Computed changes to a three-helix minibinder against a DUF4476 domain-containing protein from Sphingobacterium

The target was a DUF4476 domain-containing protein from Sphingobacterium, and the binder was a 92-residue minibinder of three helices. Everything here was computed, not measured: the structures were modelled, and each verdict on binding came from a predicted score for the interface.

Target sequence: MKTIKYILILATFFILSFQANAQEFNKSIDIVGFTQDQTFDHLKQFALENDYFIEKLDREEGFIQLGYLSRTNNLFKKDYKLSINVLLDSINDNDCRITLQIYMQEATTRDFITTYEDIGMIKSQKGYSDLLLLIKTYMDRQR

Starting binder sequence: SPEAEELYQAAVQAMEQIEQQLAALEREARSGRSSPAEARQRKQELLRLVKRVADLRDEYRFARQHGKITDEQYERILARLRRIHRRLLALL

The two are predicted to dock like this:
């Protein structure tokens, strides 16, 4: 009786933990050999070189917000905007962690007025991994 | 079209105002004689301009997509906004 209850509790906890982890994907990458401040400076240049407009910037908090506008000519697809929060944390004296939060807004036109509606954080693993890879490749070239 | 030219000139005026404000902030920063309070105030003004530049890009991208300005007019605006953006980031 005790052993069966304990097994059921552990199995339930494991299943819940596995389900939570199964929907989670990597939104972070570690940049070895660059401090938080050095990474911040390189990310400003990364934005300029990759045609991102910075919308918010806070060096002390390790925060950069990038804006990206879609380039679609498809009349059946809405334009979208990505708001990309880039969070920087020191891992140690020489290394920095970059964490992304990617929010999507879609353009909606009603009565000749267009607004951007919040869709929320994207769930695309590819969207996160592609941008993290682009940043990683850029940072590696700065060495 | 006269409507597209009017909207384009509004963008030019907005960019000129931002450039004038930015030039003043650049001169102040080059002086090297700012108090901590003055430096904090300059940073806040620079951050407001960063946001304004991004908003102008969004606004005129939308105008281009709805045919309110030409592709050529938009590319001229975007090129100038990129130059302003680079100057702003040099101070931040």
């Amino acid at each position: 009786m005790k052993t069966i209850k304990y097994i059921l509790i552990l199995a339930t906890f494991f299943i819940l933990s596995f389900q939570a982890n199964a929907q989670e994907f990597n939104k972070s990458i570690d940049i070895v050999g660059f401090t938080q401040d050095q990474t911040f400076d390189h990310l400003k240049q990364f934005a300029l070189e990759n045609d991102y407009f910075i919308e918010k910037l806070d060096r002390e908090e390790g925060f950069i917000q990038l804006g990206y506008l879609s380039r679609t000519n498809n009349l059946f697809k809405k334009d979208y905007k990505l708001s990309i929060n880039v969070l920087l944390d020191s891992i140690n004296d020489n290394d920095c962690r970059i964490t992304l939060q990617i929010y999507m807004q879609e353009a909606t036109t009603r009565d000749f007025i267009t607004t951007y509606e919040d869709i929320g954080m994207i769930k695309s693993q590819k969207g996160y991994s592609d941008l993290l890879l682009l940043i990683k490749t850029y940072m590696d070239r700065q060495r | 079209s006269p409507e597209a030219e009017e909207l384009y000139q509004a963008a030019v005026q907005a960019m000129e105002q931002i450039e004038q404000q930015l030039a003043a902030l650049e001169r102040e920063a080059r002086s090297g004689r700012s108090s901590p309070a003055e430096a904090r105030q300059r940073k806040q003004e620079l951050l407001r301009l960063v946001k304004r530049v991004a908003d102008l890009r969004d606004e005129y991208r939308f105008a281009r997509q709805h045919g309110k300005i030409t592709d050529e007019q938009y590319e001229r605006i975007l090129a100038r906004l990129r130059r302003i953006h680079r100057r702003l980031l040099a101070l931040l």

In the starting model, the binder's second and third helices lay against the target. On helix 2, Leu47 met target Leu57, and Val50, Val53 and Ala54 covered target residues Phe53 to Glu55. Further along, Arg57 and Arg61 reached target Leu69 and hydrogen-bonded to the backbone of Gly67 and Ser70, while Asp58 formed a salt bridge with target Lys81. On helix 3, Leu78, Leu81, Arg82 and His85 gathered around target Phe53, and Arg86 and Leu89 touched target Leu48. Each mutant below was compared with the parent, meaning the best design so far.

The L81R mutation was predicted to compromise affinity for the target severely. Leu81, on helix 3 of the binder, had rested against target Phe53. With arginine there, the model gave no trustworthy placement, so no new contacts could be read. The likely reason is that a long, charged side chain is a poor replacement for a greasy one against an aromatic ring. The parent stayed as it was.

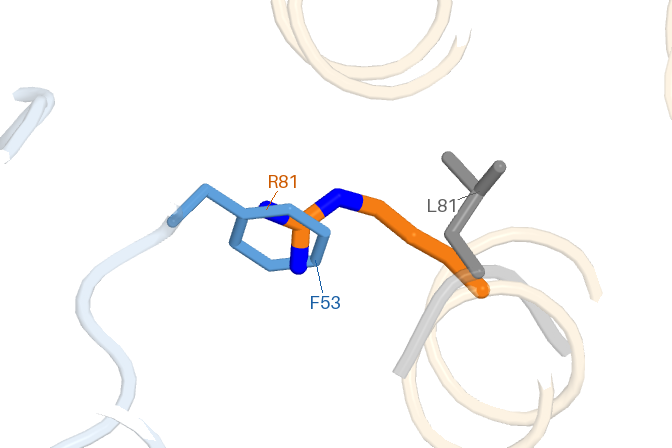
L81R laid onto the earlier design's pose, near target Phe53, with the old side chain in gray, the new one in orange and the target in blue. In every panel, a dashed line is a polar contact in that particular model; the text follows the consensus of the predictions, so the two can differ.

Outcome of R86G: predicted to leave the complex with the target essentially unchanged. Arg86, also on helix 3, had lain along target Leu48. Glycine has no side chain, and only a trace of that contact remained. The inference is that the arginine contributed little here, since its charge had no partner on the target and its one contact was with a greasy residue. The change was not carried forward.

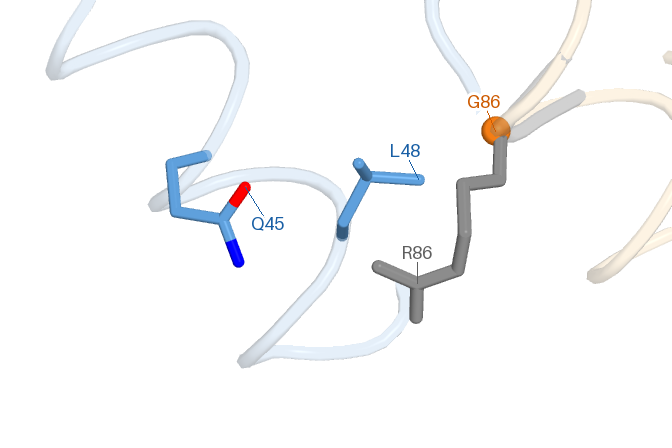
R86G on the binder, with target Gln45 and Leu48.

Summary line: L25S and binding to the target. Predicted direction: upward, by a plain margin. Residue 25 sits on helix 1 and had no lasting contact with the target as either leucine or serine. Elsewhere, binder Lys51 came to rest on target Glu55, an opposite charge, while Arg82 drew near target Arg71, a like charge. These small shifts do not really explain the gain. L25S was carried forward into the new parent.

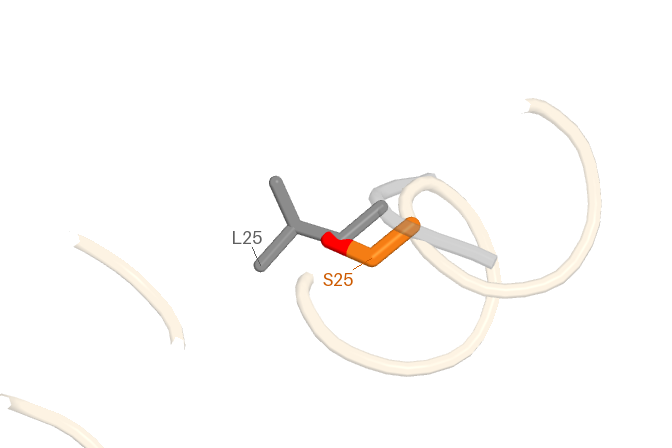
L25S on helix 1 of the binder, where no target residue is close enough to be drawn.

In silico, the L89F variant's affinity declined sharply relative to the parent. Leu89, near the end of helix 3, had packed against target Leu48 and Ile54, and its backbone had hydrogen-bonded to target Lys44. Phenylalanine left the model without a reliable pose. It is greasy too, so size is the likelier problem: the larger ring may not fit the space leucine had filled. The parent was kept.

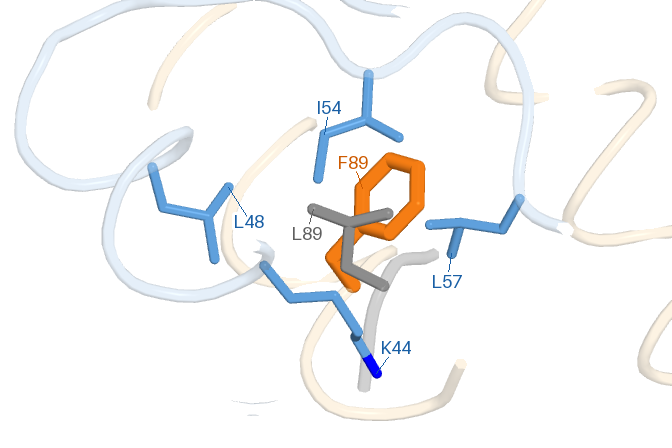
L89F on the binder, with target Lys44, Leu48, Ile54 and Leu57.

The R82K/H85I mutation was predicted to compromise affinity for the target severely. In the parent, helix 3 residue Arg82 paired with target Asp51 and lay on Phe53. His85, one turn on, touched target Leu48, Phe53 and Ile54, and its side chain hydrogen-bonded to the backbone of Ile54. Lysine keeps the positive charge, whereas isoleucine cannot make the histidine's hydrogen bond. No dependable pose emerged, and the pair does not show which change did the harm. Neither was kept.

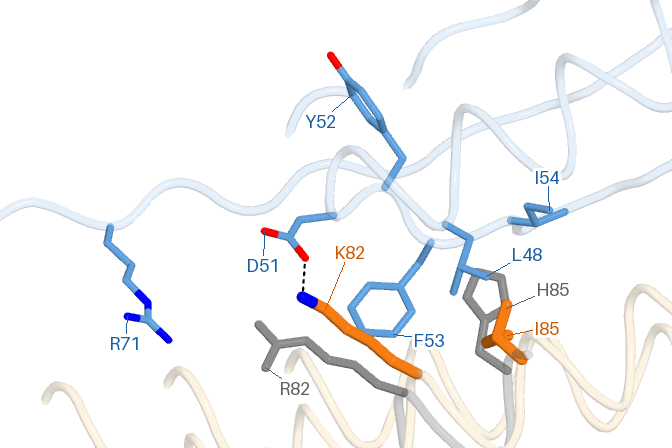
R82K/H85I on the binder, with target Leu48, Asp51, Tyr52, Phe53, Ile54 and Arg71.

Outcome of R57L/R61N: predicted to destabilize the complex with the target, by a large margin. Both arginines, on helix 2, had packed on target Leu69 and hydrogen-bonded to backbone, Arg57 at Gly67 and Arg61 at Ser70. Arg57 also covered Phe53, and Arg61 held a salt bridge with Asp79. The mutant had no settled placement. Removing two positive charges and their polar contacts at once probably cost too much, though the two shares cannot be separated. The parent was unchanged.

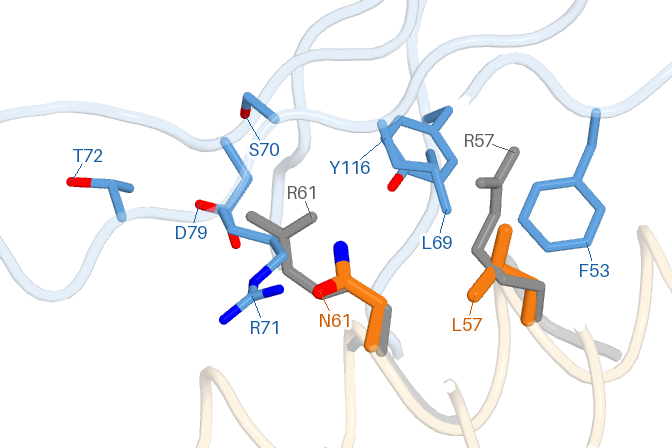
R57L/R61N on the binder, with target residues including Phe53, Leu69, Ser70 and Asp79.

Summary line: L47Y/D58V and binding to the target. Predicted direction: downward, and steeply. Leu47, early in helix 2, had packed on target Leu57. Asp58 had paired with target Lys81 and touched Leu69, despite sitting near the like-charged Glu55. The mutant's pose could not be trusted. Valine cannot form a salt bridge, so losing the link to Lys81 may have contributed, but tyrosine at 47 could equally be to blame. Both changes were dropped.

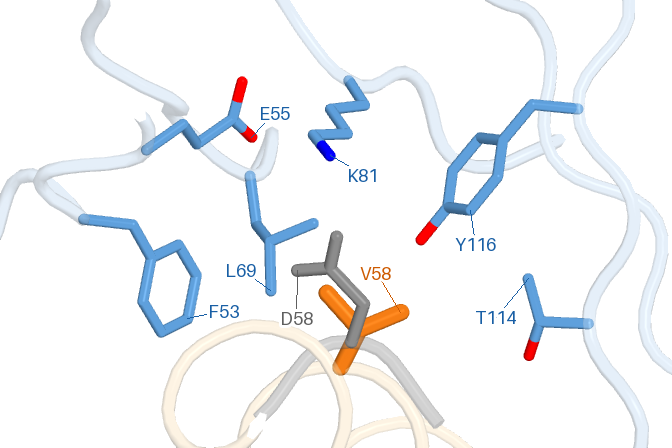
D58V, from the L47Y/D58V mutant, with target residues including Glu55, Leu69 and Lys81.

In silico, the L47F/E59A variant's affinity declined sharply relative to the parent. Leu47 again gave up its place against target Leu57, this time to phenylalanine. Glu59, also on helix 2, had made no lasting contact with the target. The model again settled on no credible arrangement. The bulkier ring at 47 is the more natural suspect, but with two changes made together that remains a guess. The parent carried on.

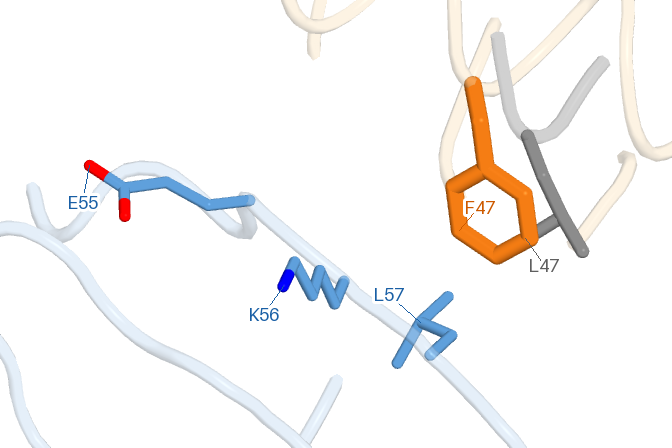
L47F, from the L47F/E59A mutant, with target Glu55, Lys56 and Leu57.

The K68Q/H85Q mutation was predicted to compromise affinity for the target severely. Residue 68, in the loop after helix 2, touched nothing steadily before or after. Gln85 kept the hydrogen bond to the backbone of target Ile54 and the contacts with Leu48 and Phe53, but no longer packed on Ile54. Over on helix 2, Leu47 came away from target Leu57 and Lys51 from Glu55. These scattered losses may explain the drop, though not which change caused it. The parent stayed.

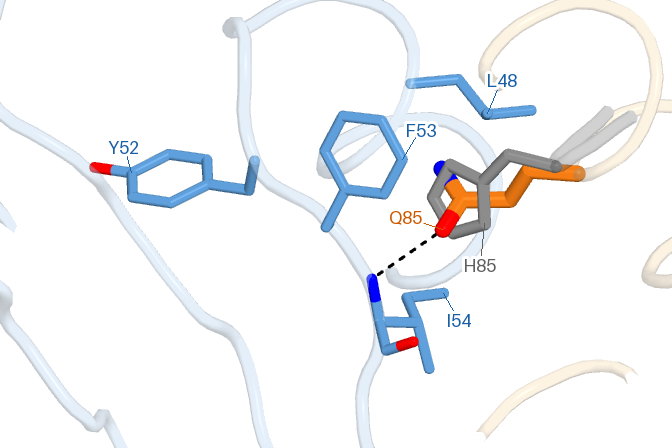
H85Q, from the K68Q/H85Q mutant, with target Leu48, Tyr52, Phe53 and Ile54.

Outcome of K51Y/L81V: predicted to destabilize the complex with the target, again by a large margin. Lys51, on helix 2, had lain against target Glu55, and Leu81, on helix 3, against target Phe53. No believable pose came back. Tyrosine lacks the positive charge that suits Glu55, and valine is smaller than leucine, so either change could have weakened the interface. The mutant was set aside.

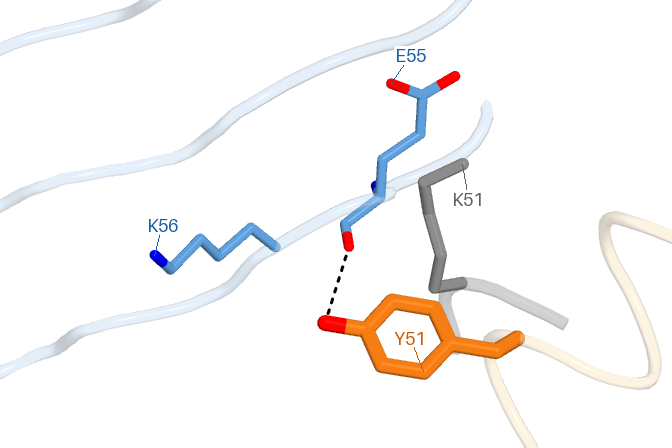
K51Y, from the K51Y/L81V mutant, with target Glu55 and Lys56.

Summary line: L7F/R61Y and binding to the target. Predicted direction: upward, by a plain margin. On helix 1, Leu7 had no lasting target contact, while Phe7 packed on target Phe112. On helix 2, Tyr61 kept the contact with target Leu69 but gave up arginine's salt bridge with Asp79 and its hydrogen bond to the Ser70 backbone. Nearby, Phe62 now met target Leu69 and Asp79, and Ala54 met Glu55, while Gln65 lost its hydrogen bond to Asp79. Extra aromatic packing may have outweighed the lost polar contacts, but the pair shares the credit. Both changes were carried forward with L25S.

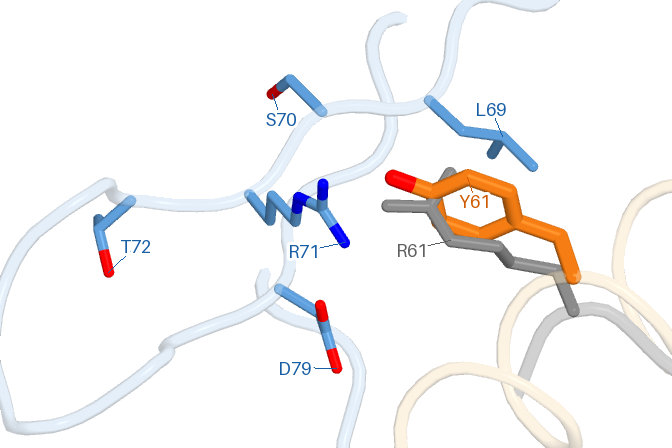
R61Y, from the L7F/R61Y mutant, with target Leu69, Ser70, Arg71, Thr72 and Asp79.

In silico, the R57H/H85L variant's affinity was on par with the parent. His57 still touched target Phe53 but lost Leu69 and the hydrogen bond to the Gly67 backbone. Leu85 kept Leu48 and Phe53 but lost Ile54, both as a packing partner and as a backbone hydrogen bond. Binder residues Ala54, His66 and Lys68 also lost contacts, with target Glu55, Asp79 and Asp111 respectively. The contacts do not explain why so many losses cost so little. The parent was retained.

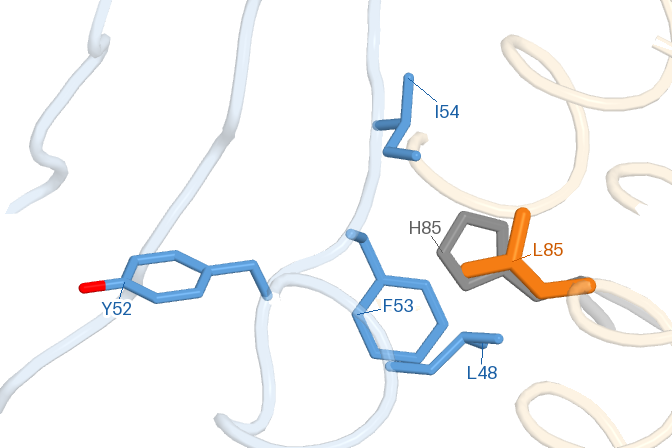
H85L, from the R57H/H85L mutant, with target Leu48, Tyr52, Phe53 and Ile54.

The A54L mutation was predicted to compromise affinity for the target severely. Ala54, midway along helix 2, had sat close to target Glu55. Leucine kept that contact and added Phe53, but the whole binder shifted. Arg57 now paired with Glu55 and Tyr61 hydrogen-bonded to Asp79, while Phe7 lost Phe112, Leu47 lost Leu57 and Val50 lost Ile54. Probably the larger side chain forced the helix out of a close fit. The parent kept its alanine.

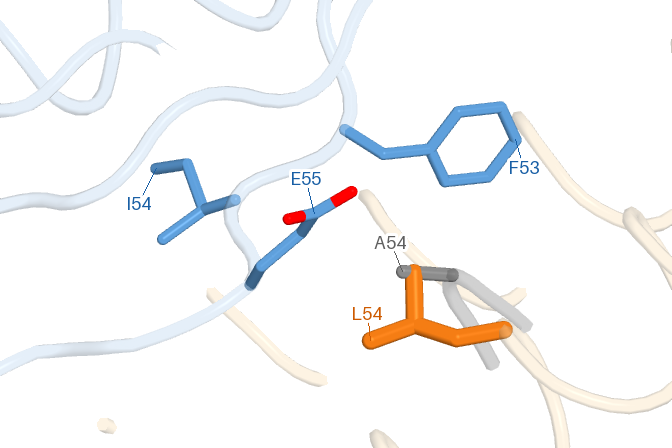
A54L on the binder, with target Phe53, Ile54 and Glu55.

Outcome of F62K/K68Y: predicted to destabilize the complex with the target, by a plain margin. Phe62, on helix 2, had been well buried, touching target Leu69, Asp79, Ala107, Thr114 and Tyr116; Lys62 kept only Tyr116. In the loop, Lys68 had rested on target Asp111 and Phe112, and Tyr68 held neither. Phe7 also lost Phe112. Swapping a large aromatic for a charged chain in a mostly covered spot is the likelier cost, though the changes came together. Neither was adopted.

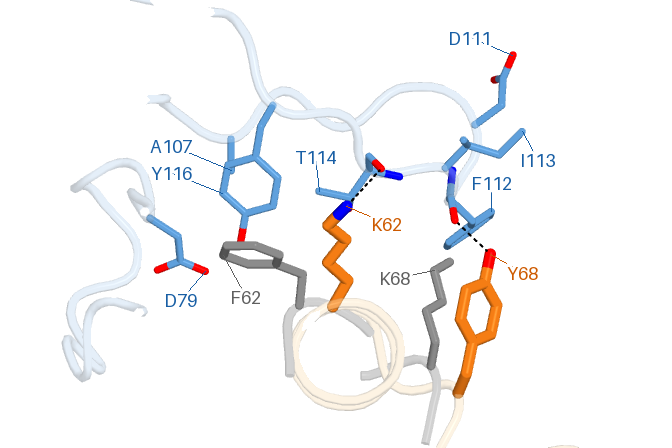
F62K/K68Y on the binder, with target residues including Asp79, Ala107, Asp111, Phe112, Thr114 and Tyr116.

Summary line: S25N/R82D and binding to the target. Predicted direction: downward, and steeply. Ser25 had no lasting contact with the target, whereas Arg82 formed a salt bridge with target Asp51 and lay on Phe53. The mutant had no reliable pose. Aspartate at 82 would put a negative charge where a negative target residue waits, so repulsion probably replaced attraction. The parent was not altered.

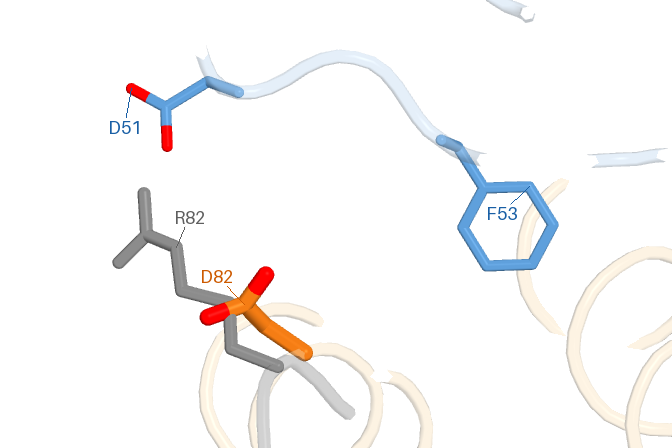
R82D, from the S25N/R82D mutant, with target Asp51 and Phe53.

In silico, the Y61K/L78W variant's affinity declined sharply relative to the parent. Lys61 kept target Leu69 and added a salt bridge with Asp79 and a hydrogen bond to the Ser70 backbone. Trp78, on helix 3, kept Phe53 and added Arg71. Elsewhere, Lys51 lost Glu55, His66 lost its hydrogen bond to Asp79, and Lys68 lost Asp111. The changed residues gained contacts, so the contacts alone do not account for the size of the fall. The parent stood.

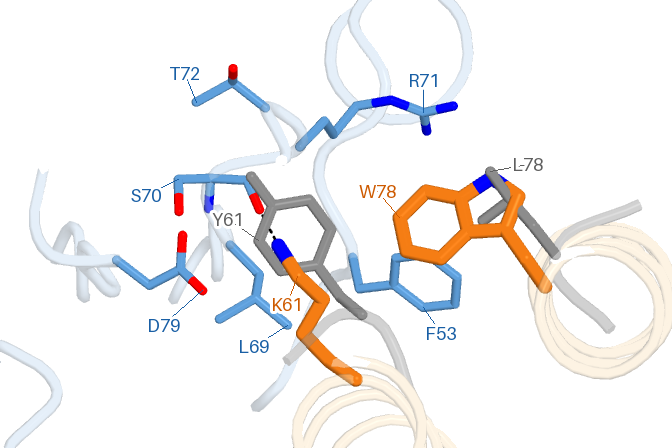
Y61K/L78W on the binder, with target residues including Phe53, Leu69, Ser70, Arg71 and Asp79.

The Q65M mutation was predicted to spare affinity for the target. Gln65, towards the end of helix 2, had lain against target Arg71. Met65 did the same, and its backbone also hydrogen-bonded to Arg71. The two side chains are similar in length, which may be why the exchange made little difference. With no clear gain, the parent kept its glutamine.

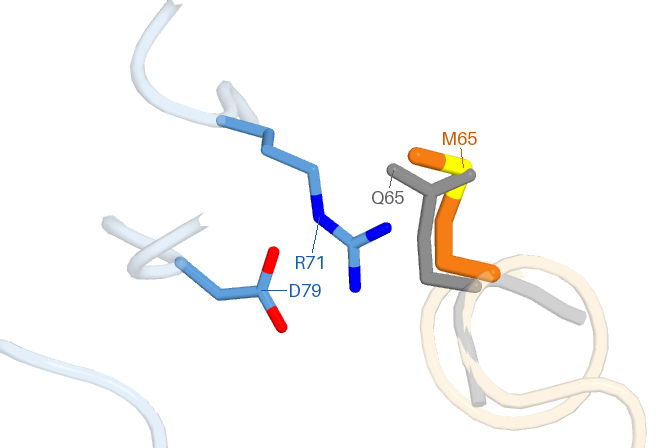
Q65M on the binder, with target Arg71 and Asp79.

Outcome of R57L: predicted to destabilize the complex with the target, by a large margin. Leu57 still touched target Phe53 but lost Leu69 and the hydrogen bond to the Gly67 backbone. The pose shifted, and Phe7, Lys51 and Val53 lost target Phe112, Glu55 and Phe53 in turn. The missing hydrogen bond cannot be the whole reason, since R57H/H85L lacked it too; the wider shift probably mattered. Arg57 stayed in the parent.

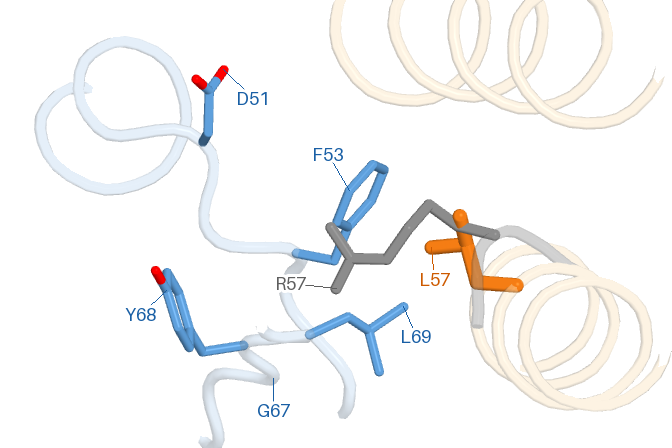
R57L on the binder, with target Asp51, Phe53, Gly67, Tyr68 and Leu69.

Summary line: R57Y and binding to the target. Predicted direction: downward, and steeply. Tyr57 kept both packing partners, target Phe53 and Leu69, but not the hydrogen bond to the Gly67 backbone. Phe7 lost Phe112, Lys51 lost Glu55, and His66 lost its hydrogen bond to Asp79. Perhaps the rigid ring suits this spot less well than arginine's flexible chain, but the contacts do not settle it. The change was rejected.

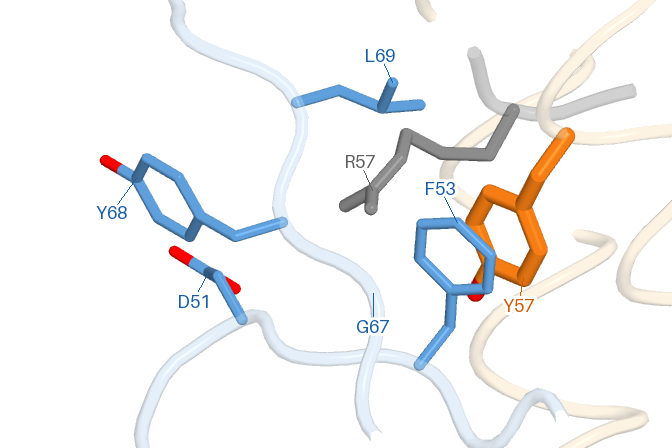
R57Y on the binder, with target Asp51, Phe53, Gly67, Tyr68 and Leu69.

The best design overall was therefore the starting binder with L7F, L25S and R61Y, predicted to bind far better than the start.

Best binder sequence: SPEAEEFYQAAVQAMEQIEQQLAASEREARSGRSSPAEARQRKQELLRLVKRVADLRDEYYFARQHGKITDEQYERILARLRRIHRRLLALL

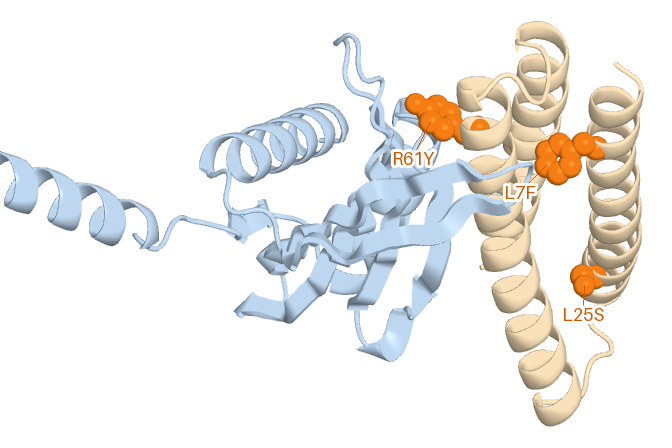
The whole final complex, with the target in pale blue, the binder in pale orange and the side chains that differ from the start shown as orange spheres.

The predictions favor a binder that covers the target's greasy patch around Leu48, Phe53, Ile54 and Leu57 with closely fitted side chains. Leucine served best at binder positions 81 and 89: a charge at 81 and a larger ring at 89 each did great harm alone. Leucine also looks right at 47 and 78, though the replacements there were only tried alongside other changes. Position 54 wants to stay small, as alanine.

Around this patch, charges should match their partners. Positive Arg82 faces target Asp51, positive Lys51 faces Glu55, and negative Asp58 faces Lys81. Changes at all three went badly, but always in pairs, so the evidence is suggestive. Arginine is the safest choice at 57, where leucine and tyrosine each failed alone; histidine passed only together with H85L. Position 85 is less clear, since leucine was tolerated in that pair while isoleucine and glutamine appeared in poor ones.

At the other end, aromatic residues seem to suit the target. Phe62 fills a site lined by Leu69, Ala107, Thr114 and Tyr116, and Phe7 reaches Phe112. Tyrosine at 61 came in with Phe7, so their separate worth is unknown. Positions 65 and 86 leave some freedom, as Q65M and R86G changed little. Serine at 25 helped by itself without touching the target, a reminder that contacts do not explain every predicted gain. The things to avoid are charge in greasy spots, extra bulk where the helices sit close, and reversed charge opposite Asp51.